# Designing a minibinder for a Cytobacillus peptidase-domain protein

The target is a peptidase S24/S26A/S26B/S26C domain-containing protein from Cytobacillus.

Target sequence: MLFDEELIDLLKRTIQKEGCIDLPSEGDSMYPLIQKGEICRFIPCEPFLLTKGDITLFWAESGQIVVHRFYHEEMIQGFPHYVFKGDTNLGFDLPVSKDRIVGKLLYVQKASRKVNVEDLHAYAWGKLILAMPVLSGLLRKYLNKRKRPQF

Starting binder: MDEEDAELFKKLIRRTMKKASKLSPSDAKKMIKKYKEIYDAVEEGKESANPLLAKLVIIMIAVDKLLKKQKAQ

Structure prediction before any mutation:
């Protein structure tokens, strides 16, 4: 795997020491709040302090680095695991242990302004999209239509 | 960045460059060049750890995607 515990530990230490890391979005799973290529600022995160709707940077069991919305904590074989969901995804990500959580989103840099996760619009969107899975499906269908050629 | 983190950073860069060499010749050349630029910046010590680590993460994601695409045909 390209990503391993040594890299994740270094990433976590660097975020802790410097207060943040700025990463461009790679996908569209957090559309429309985070659009492809937009720069996201991540800050240190204590996993037990996560609340539903927090947008979190984590190292998935697949070995990929993922940015999705925290849903809830889940106990698996006596250990806490954290469950996330992309805004445009129908299903939840596989639960991850606390050591795989790297940071949480502070803001997204748009063309001329920052959209902070605490902004009323962004906060309300987070509550809405988690409460209505059908909306995630509609967004996914919309995004898929934009990518495919029409005949 | 402190000396211990810098040595780990360089170790991780060397490891990922080795994996990138398994890409097609064109992709491998592009990715290895990007890794070398980061490696040199770490050795110069003029950049902070945040932007260098962000660049490393971005390149690692790109290499991983290319390797998976290659295996999936």
């Amino acid at each position: 795997m390209l990503f391993d515990e040594e890299l994740i530990d270094l990433l976590k230490r660097t975020i802790q020491k410097e207060g943040c890391i700025d990463l461009p979005s790679e996908g569209d799973s957090m559309y429309p709040l985070i659009q492809k290529g937009e720069i996201c600022r991540f800050i240190p995160c204590e996993p037990f302090l996560l609340t539903k709707g927090d947008i979190t940077l984590f190292w998935a069991e697949s070995g990929q680095i993922v940015v999705h919305r925290f849903y809830h904590e889940e106990m698996i074989q006596g250990f806490p695991h954290y469950v996330f969901k992309g805004d445009t995804n129908l299903g939840f990500d596989l639960p991850v242990s606390k050591d795989r959580i790297v940071g949480k989103l502070l803001y997204v840099q748009k063309a001329s302004r920052k959209v902070n996760v605490e902004d009323l619009h962004a906060y309300a969107w987070g509550k809405l999209i988690l409460a209505m899975p059908v909306l995630s499906g509609l967004l996914r269908k919309y995004l898929n239509k934009r990518k495919r050629p029409q005949f | 960045m402190d000396e211990e983190d810098a040595e780990l950073f360089k170790k991780l860069i060397r490891r990922t460059m080795k994996k990138a060499s398994k890409l097609s010749p064109s992709d491998a050349k592009k990715m290895i060049k990007k890794y070398k630029e980061i490696y040199d910046a770490v050795e110069e010590g003029k950049e902070s750890a945040n932007p260098l680590l962000a660049k490393l993460v971005i390149i690692m994601i790109a290499v991983d995607k290319l390797l998976k695409k290659q295996k999936a045909q």

All structures and outcomes are computed rather than measured, with each effect coming from a comparison of predicted interfaces.

## Binder helix 3 and the target's N-terminal region

Problem: Gain, loss or no change from making L56E and D64A in the starting binder, our first incumbent?

Solution: A large predicted loss, with no reliable bound arrangement. In the incumbent, binder L56 grazes target L7, and binder D64 rests against target L2. A charge near greasy L7 may be costly, but this pair cannot separate the two mutations.

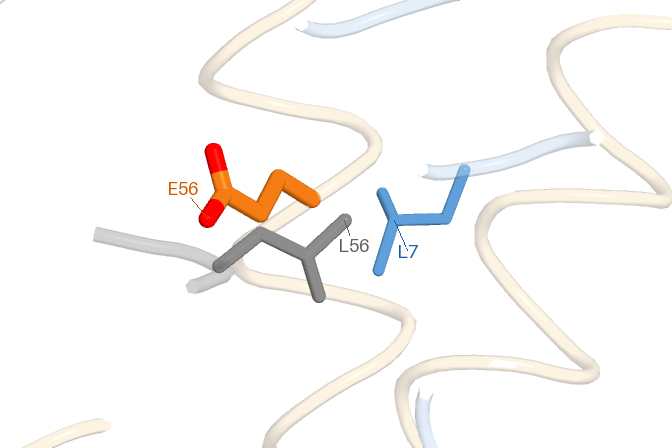
L56E overlaid on the earlier pose near target L7, with the old side chain gray, the new one orange and the target blue. In every panel, a dashed line is a polar contact in that particular model; the discussion ignores those that don't recur across predictions.

Problem: Would the L56R candidate bind better or worse than the incumbent?

Solution: Far worse, by prediction, and again the binder cannot be placed with confidence. Both charges have now fared badly at position 56. Since the leucine hardly reaches the target, it may matter by supporting the binder's own fold.

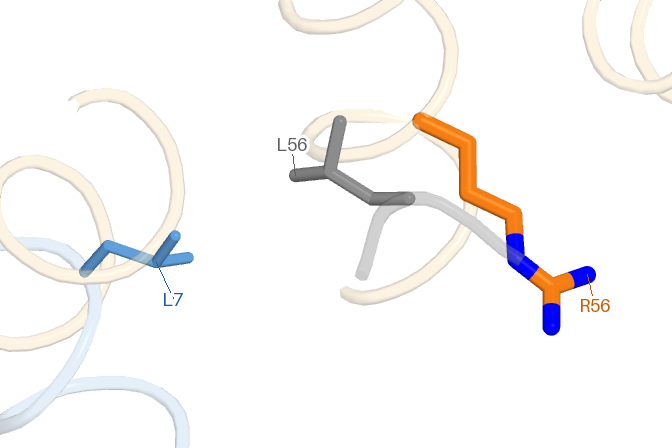
L56R overlaid on the earlier pose near target L7.

Problem: What is the predicted binding consequence of D64V?

Solution: None. The aspartate leans on target L2, while valine finds no lasting partner, so that contact appears dispensable. The starting binder remains the incumbent.

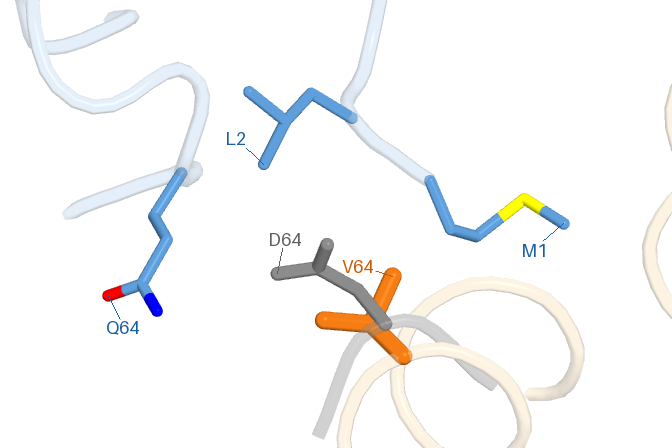
D64V with target M1, L2 and Q64.

## The target's strands and acidic patch

Problem: Do R15K and A54H together damage the interface?

Solution: No, predicted binding benefits greatly, and this candidate becomes the incumbent. On binder helix 1, lysine keeps arginine's salt bridges to target D4 and E6. On helix 3, alanine touches only target I21, whereas histidine lies against target D22, L23 and I39 and hydrogen-bonds to the D22 backbone.

Elsewhere, binder E4 gains a salt bridge to target R13, and binder M60 leaves target L2 and F3. Fuller coverage of the strands is a plausible explanation, though neither mutation is tested alone.

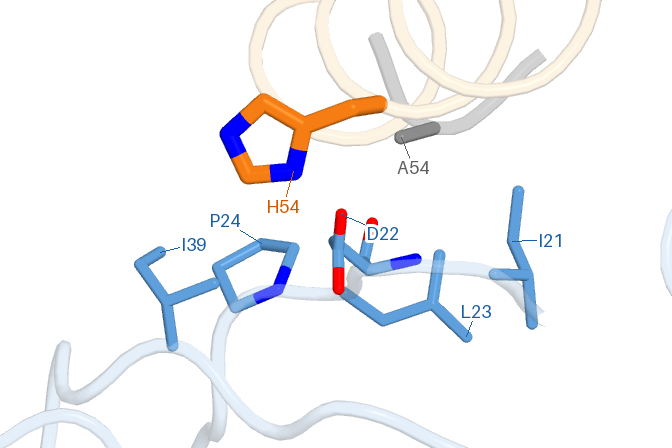
A54H with target I21, D22, L23, P24 and I39.

Problem: If the incumbent acquires H54L, which direction does binding move?

Solution: Upward, the prediction says, and L54 is carried forward with K15. Leucine gives up the hydrogen bond but keeps target D22, L23 and I39 and adds P24. This largely nonpolar patch seems to reward hydrophobic fit more than a polar bond.

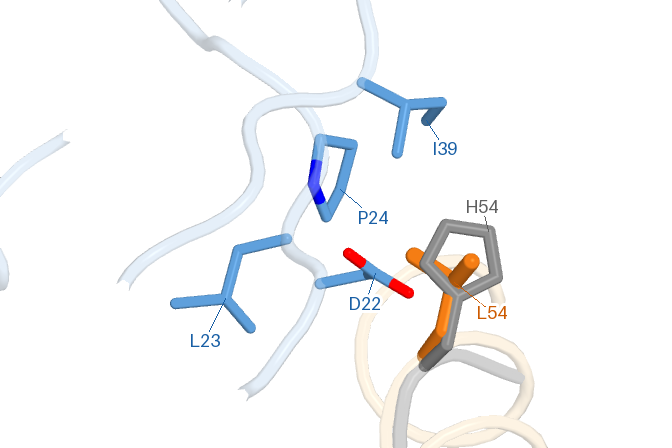
H54L with target D22, L23, P24 and I39.

## Along the target's helix

Problem: What happens to binding if we go with L12I?

Solution: It is predicted to improve, giving a new incumbent. From binder helix 1, both side chains meet target E6, L7 and L10, so the partners alone do not explain the gain. Isoleucine's different branching may adjust how the helices sit, since binder D5 now packs against target R13, and binder V57 against target F3.

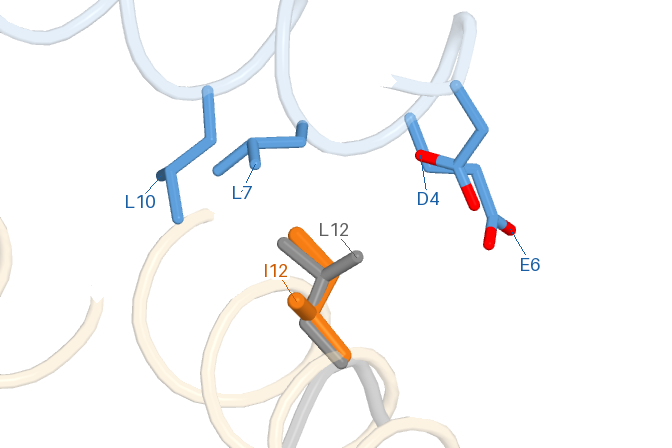
L12I with target D4, E6, L7 and L10.

## Around the start of binder helix 3

Problem: Gain, loss or no change from S48V with N50L?

Solution: A predicted loss, so neither is kept. Binder S48, in a loop, skims target E18, while valine has no stable contact. Binder N50 hydrogen-bonds to target E18 and D22, whereas leucine simply lies against target C20, I21 and D22. Binder A49 also loses its backbone bond to target E18. The helix start may be less well anchored, but neither mutation can be singled out.

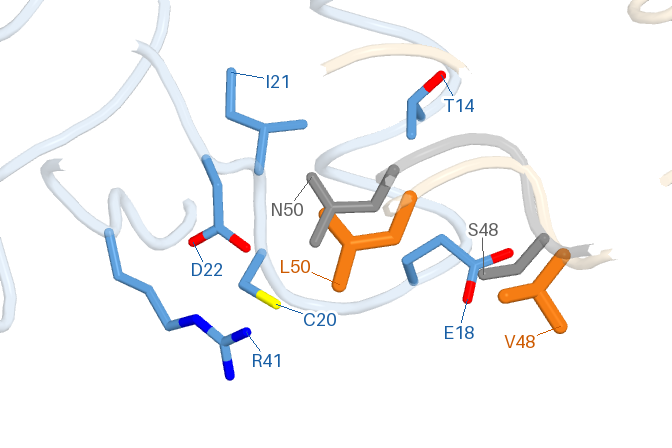
S48V and N50L with target E18, C20, I21 and D22.

Problem: Would the N50S candidate bind better or worse than the incumbent?

Solution: Neither; modelled binding is about the same, and N50 stays. Serine keeps the backbone bond to target E18 and trades the bonds to target D22 for one to the backbone of target C20. The D22 bonds therefore look replaceable.

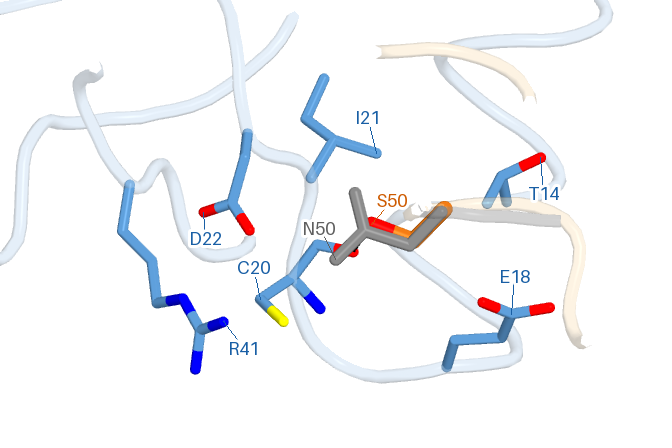
N50S with target E18, C20, I21 and D22.

## The interface near target E6 and M1

Problem: What verdict describes the expected effect of K11R on binding?

Solution: None. On binder helix 1, either side chain lies against target E6 and forms a salt bridge with it. A long, positively charged residue seems to serve in either form, and K11 stays.

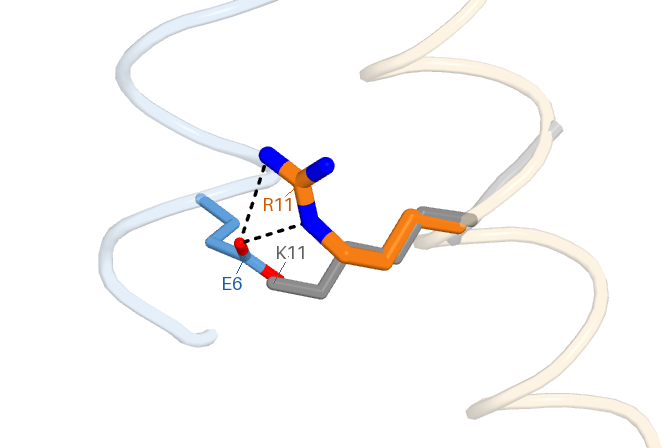
K11R with target E6.

Problem: Can you tell whether I61L damages the interface?

Solution: Binding is predicted to hold. Both isomers reach from binder helix 3 to target M1, P24 and E26, suggesting that branching matters less here than at binder position 12. The incumbent keeps I61.

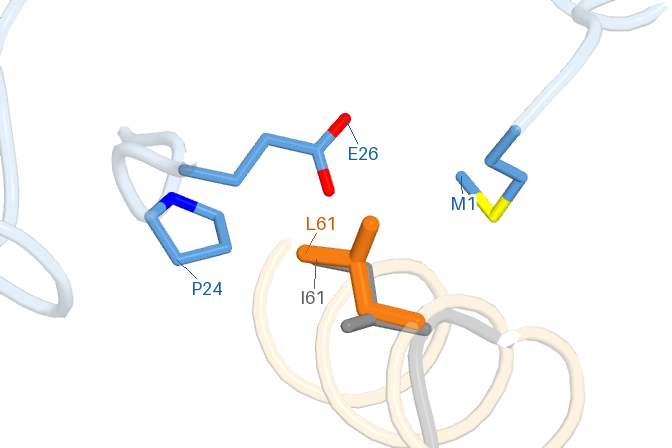
I61L with target M1, P24 and E26.

Problem: Suppose the incumbent acquires I12V and D64V: which way does binding move?

Solution: Sharply downward in the prediction, with no trustworthy pose. In the incumbent, binder I12 meets target E6, L7 and L10, and binder D64 touches target M1. D64V alone is neutral in the starting binder, so suspicion falls on the shorter side chain at position 12, although a combined effect remains possible.

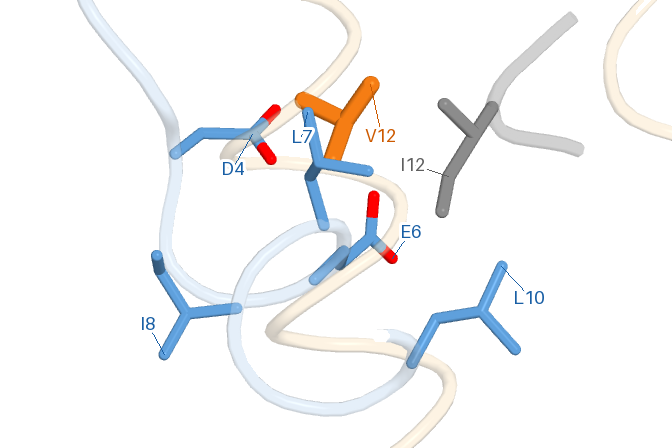
I12V overlaid on the earlier pose, with target D4, E6, L7, I8 and L10.

## The binder loop beside target E18

Problem: What happens to binding with S48N?

Solution: Very little; the prediction is roughly unchanged, and S48 stays. Asparagine settles against target E18, which serine only brushes, but closer contact at this edge apparently adds little.

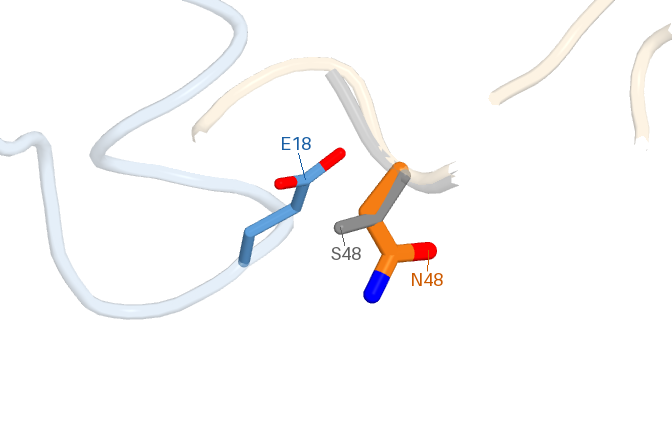
S48N with target E18.

## Across the target's helix and neighbouring strand

Problem: Gain, loss or no change from L53F?

Solution: No predicted change, so L53 stays. From binder helix 3, leucine contacts target L10, L11 and T14. Phenylalanine drops T14 and adds target F3, L7, I21 and L23, but binder V57 loses its hold on F3 and L23. The ring may just take over surface that a neighbour already covers.

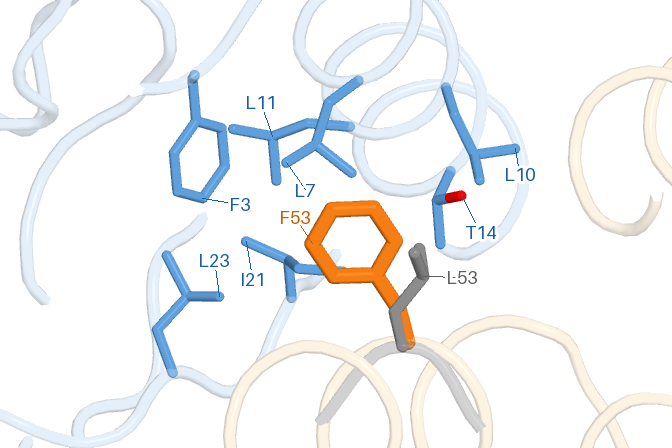
L53F with target F3, L7, L10, L11, T14, I21 and L23.

Problem: Would the I12A candidate bind better or worse than the incumbent?

Solution: Far worse, as modelled. Alanine maintains none of isoleucine's contacts with target E6, L7 and L10, and the binder shifts. Even on helix 3, binder N50 loses a hydrogen bond to target D22, and binder V57 leaves target L23. Nonpolar bulk at position 12 appears to help seat the whole binder.

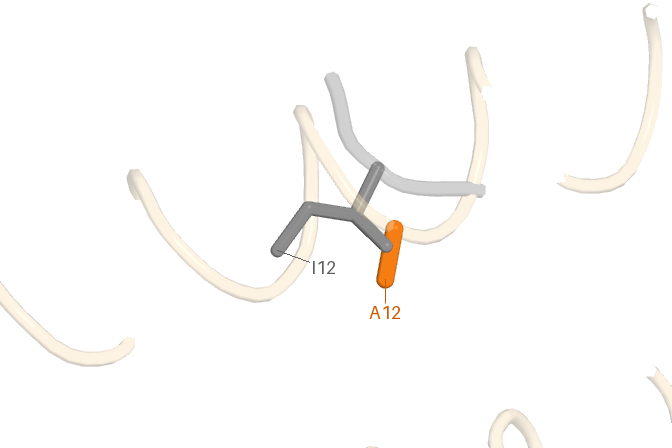
I12A, with the old binder overlaid on the new pose.

Problem: What is the predicted consequence of L8N with V57F?

Solution: Decline, and a steep one. Binder L8 covers target E6 and L10, while asparagine holds no steady contact. At binder position 57, phenylalanine keeps target F3 and L23 but exchanges P24 for L7 and L11. The pose moves, and binder I12 loses target E6. Lost packing on helix 1, crowding by the ring, or both could be responsible.

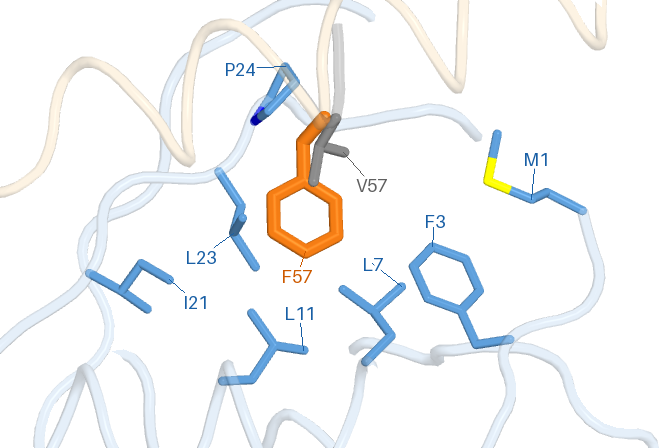
V57F with target F3, L7, L11, L23 and P24.

Problem: Does N50F damage the interface?

Solution: No, binding is expected to hold, and the incumbent stands. Phenylalanine loses the hydrogen bonds to target D22 but spreads over target E18, C20, I21 and D22. Like asparagine and serine, and unlike leucine in the S48V/N50L candidate, it keeps the backbone bond to E18. That bond may matter more than side-chain polarity.

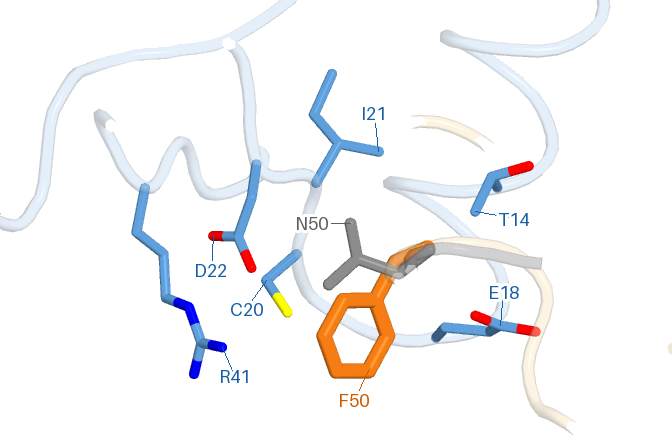
N50F with target E18, C20, I21 and D22.

## The interface as a whole

The best candidate carries L12I, R15K and A54L, the last by way of histidine. It ranks far above the start in predicted binding, and its interface is modelled with confidence.

Final binder: MDEEDAELFKKIIRKTMKKASKLSPSDAKKMIKKYKEIYDAVEEGKESANPLLLKLVIIMIAVDKLLKKQKAQ

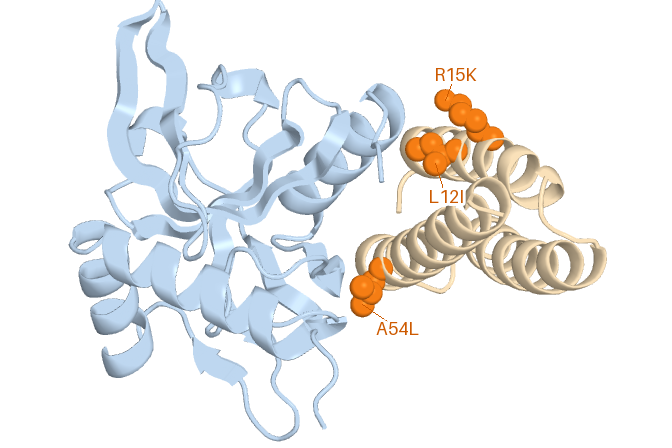
The final complex, with the target pale blue, the binder pale orange and the side chains that differ from the start as orange spheres.

On binder helix 1, the predictions favor a substantial hydrophobic residue at position 12, preferably isoleucine, against target L7 and L10, with binder L8 and F9 alongside. Complementary charges flank them: binder K11 and K15 face the target's acidic D4/E6 patch, while binder D2, E4 and D5 face its basic R13/K17 patch.

On helix 3, they favor leucine at position 54 against target L23, P24 and I39, within a nonpolar face that includes binder L53, V57, I58, M60 and I61. Binder position 50 accepts quite different side chains in candidates that retain its backbone bond to target E18.

The predictions argue against shrinking binder position 12, putting a charge at 56, or pairing L8N with V57F or S48V with N50L. Extra contact at binder positions 48 and 53 brings no predicted advantage by itself.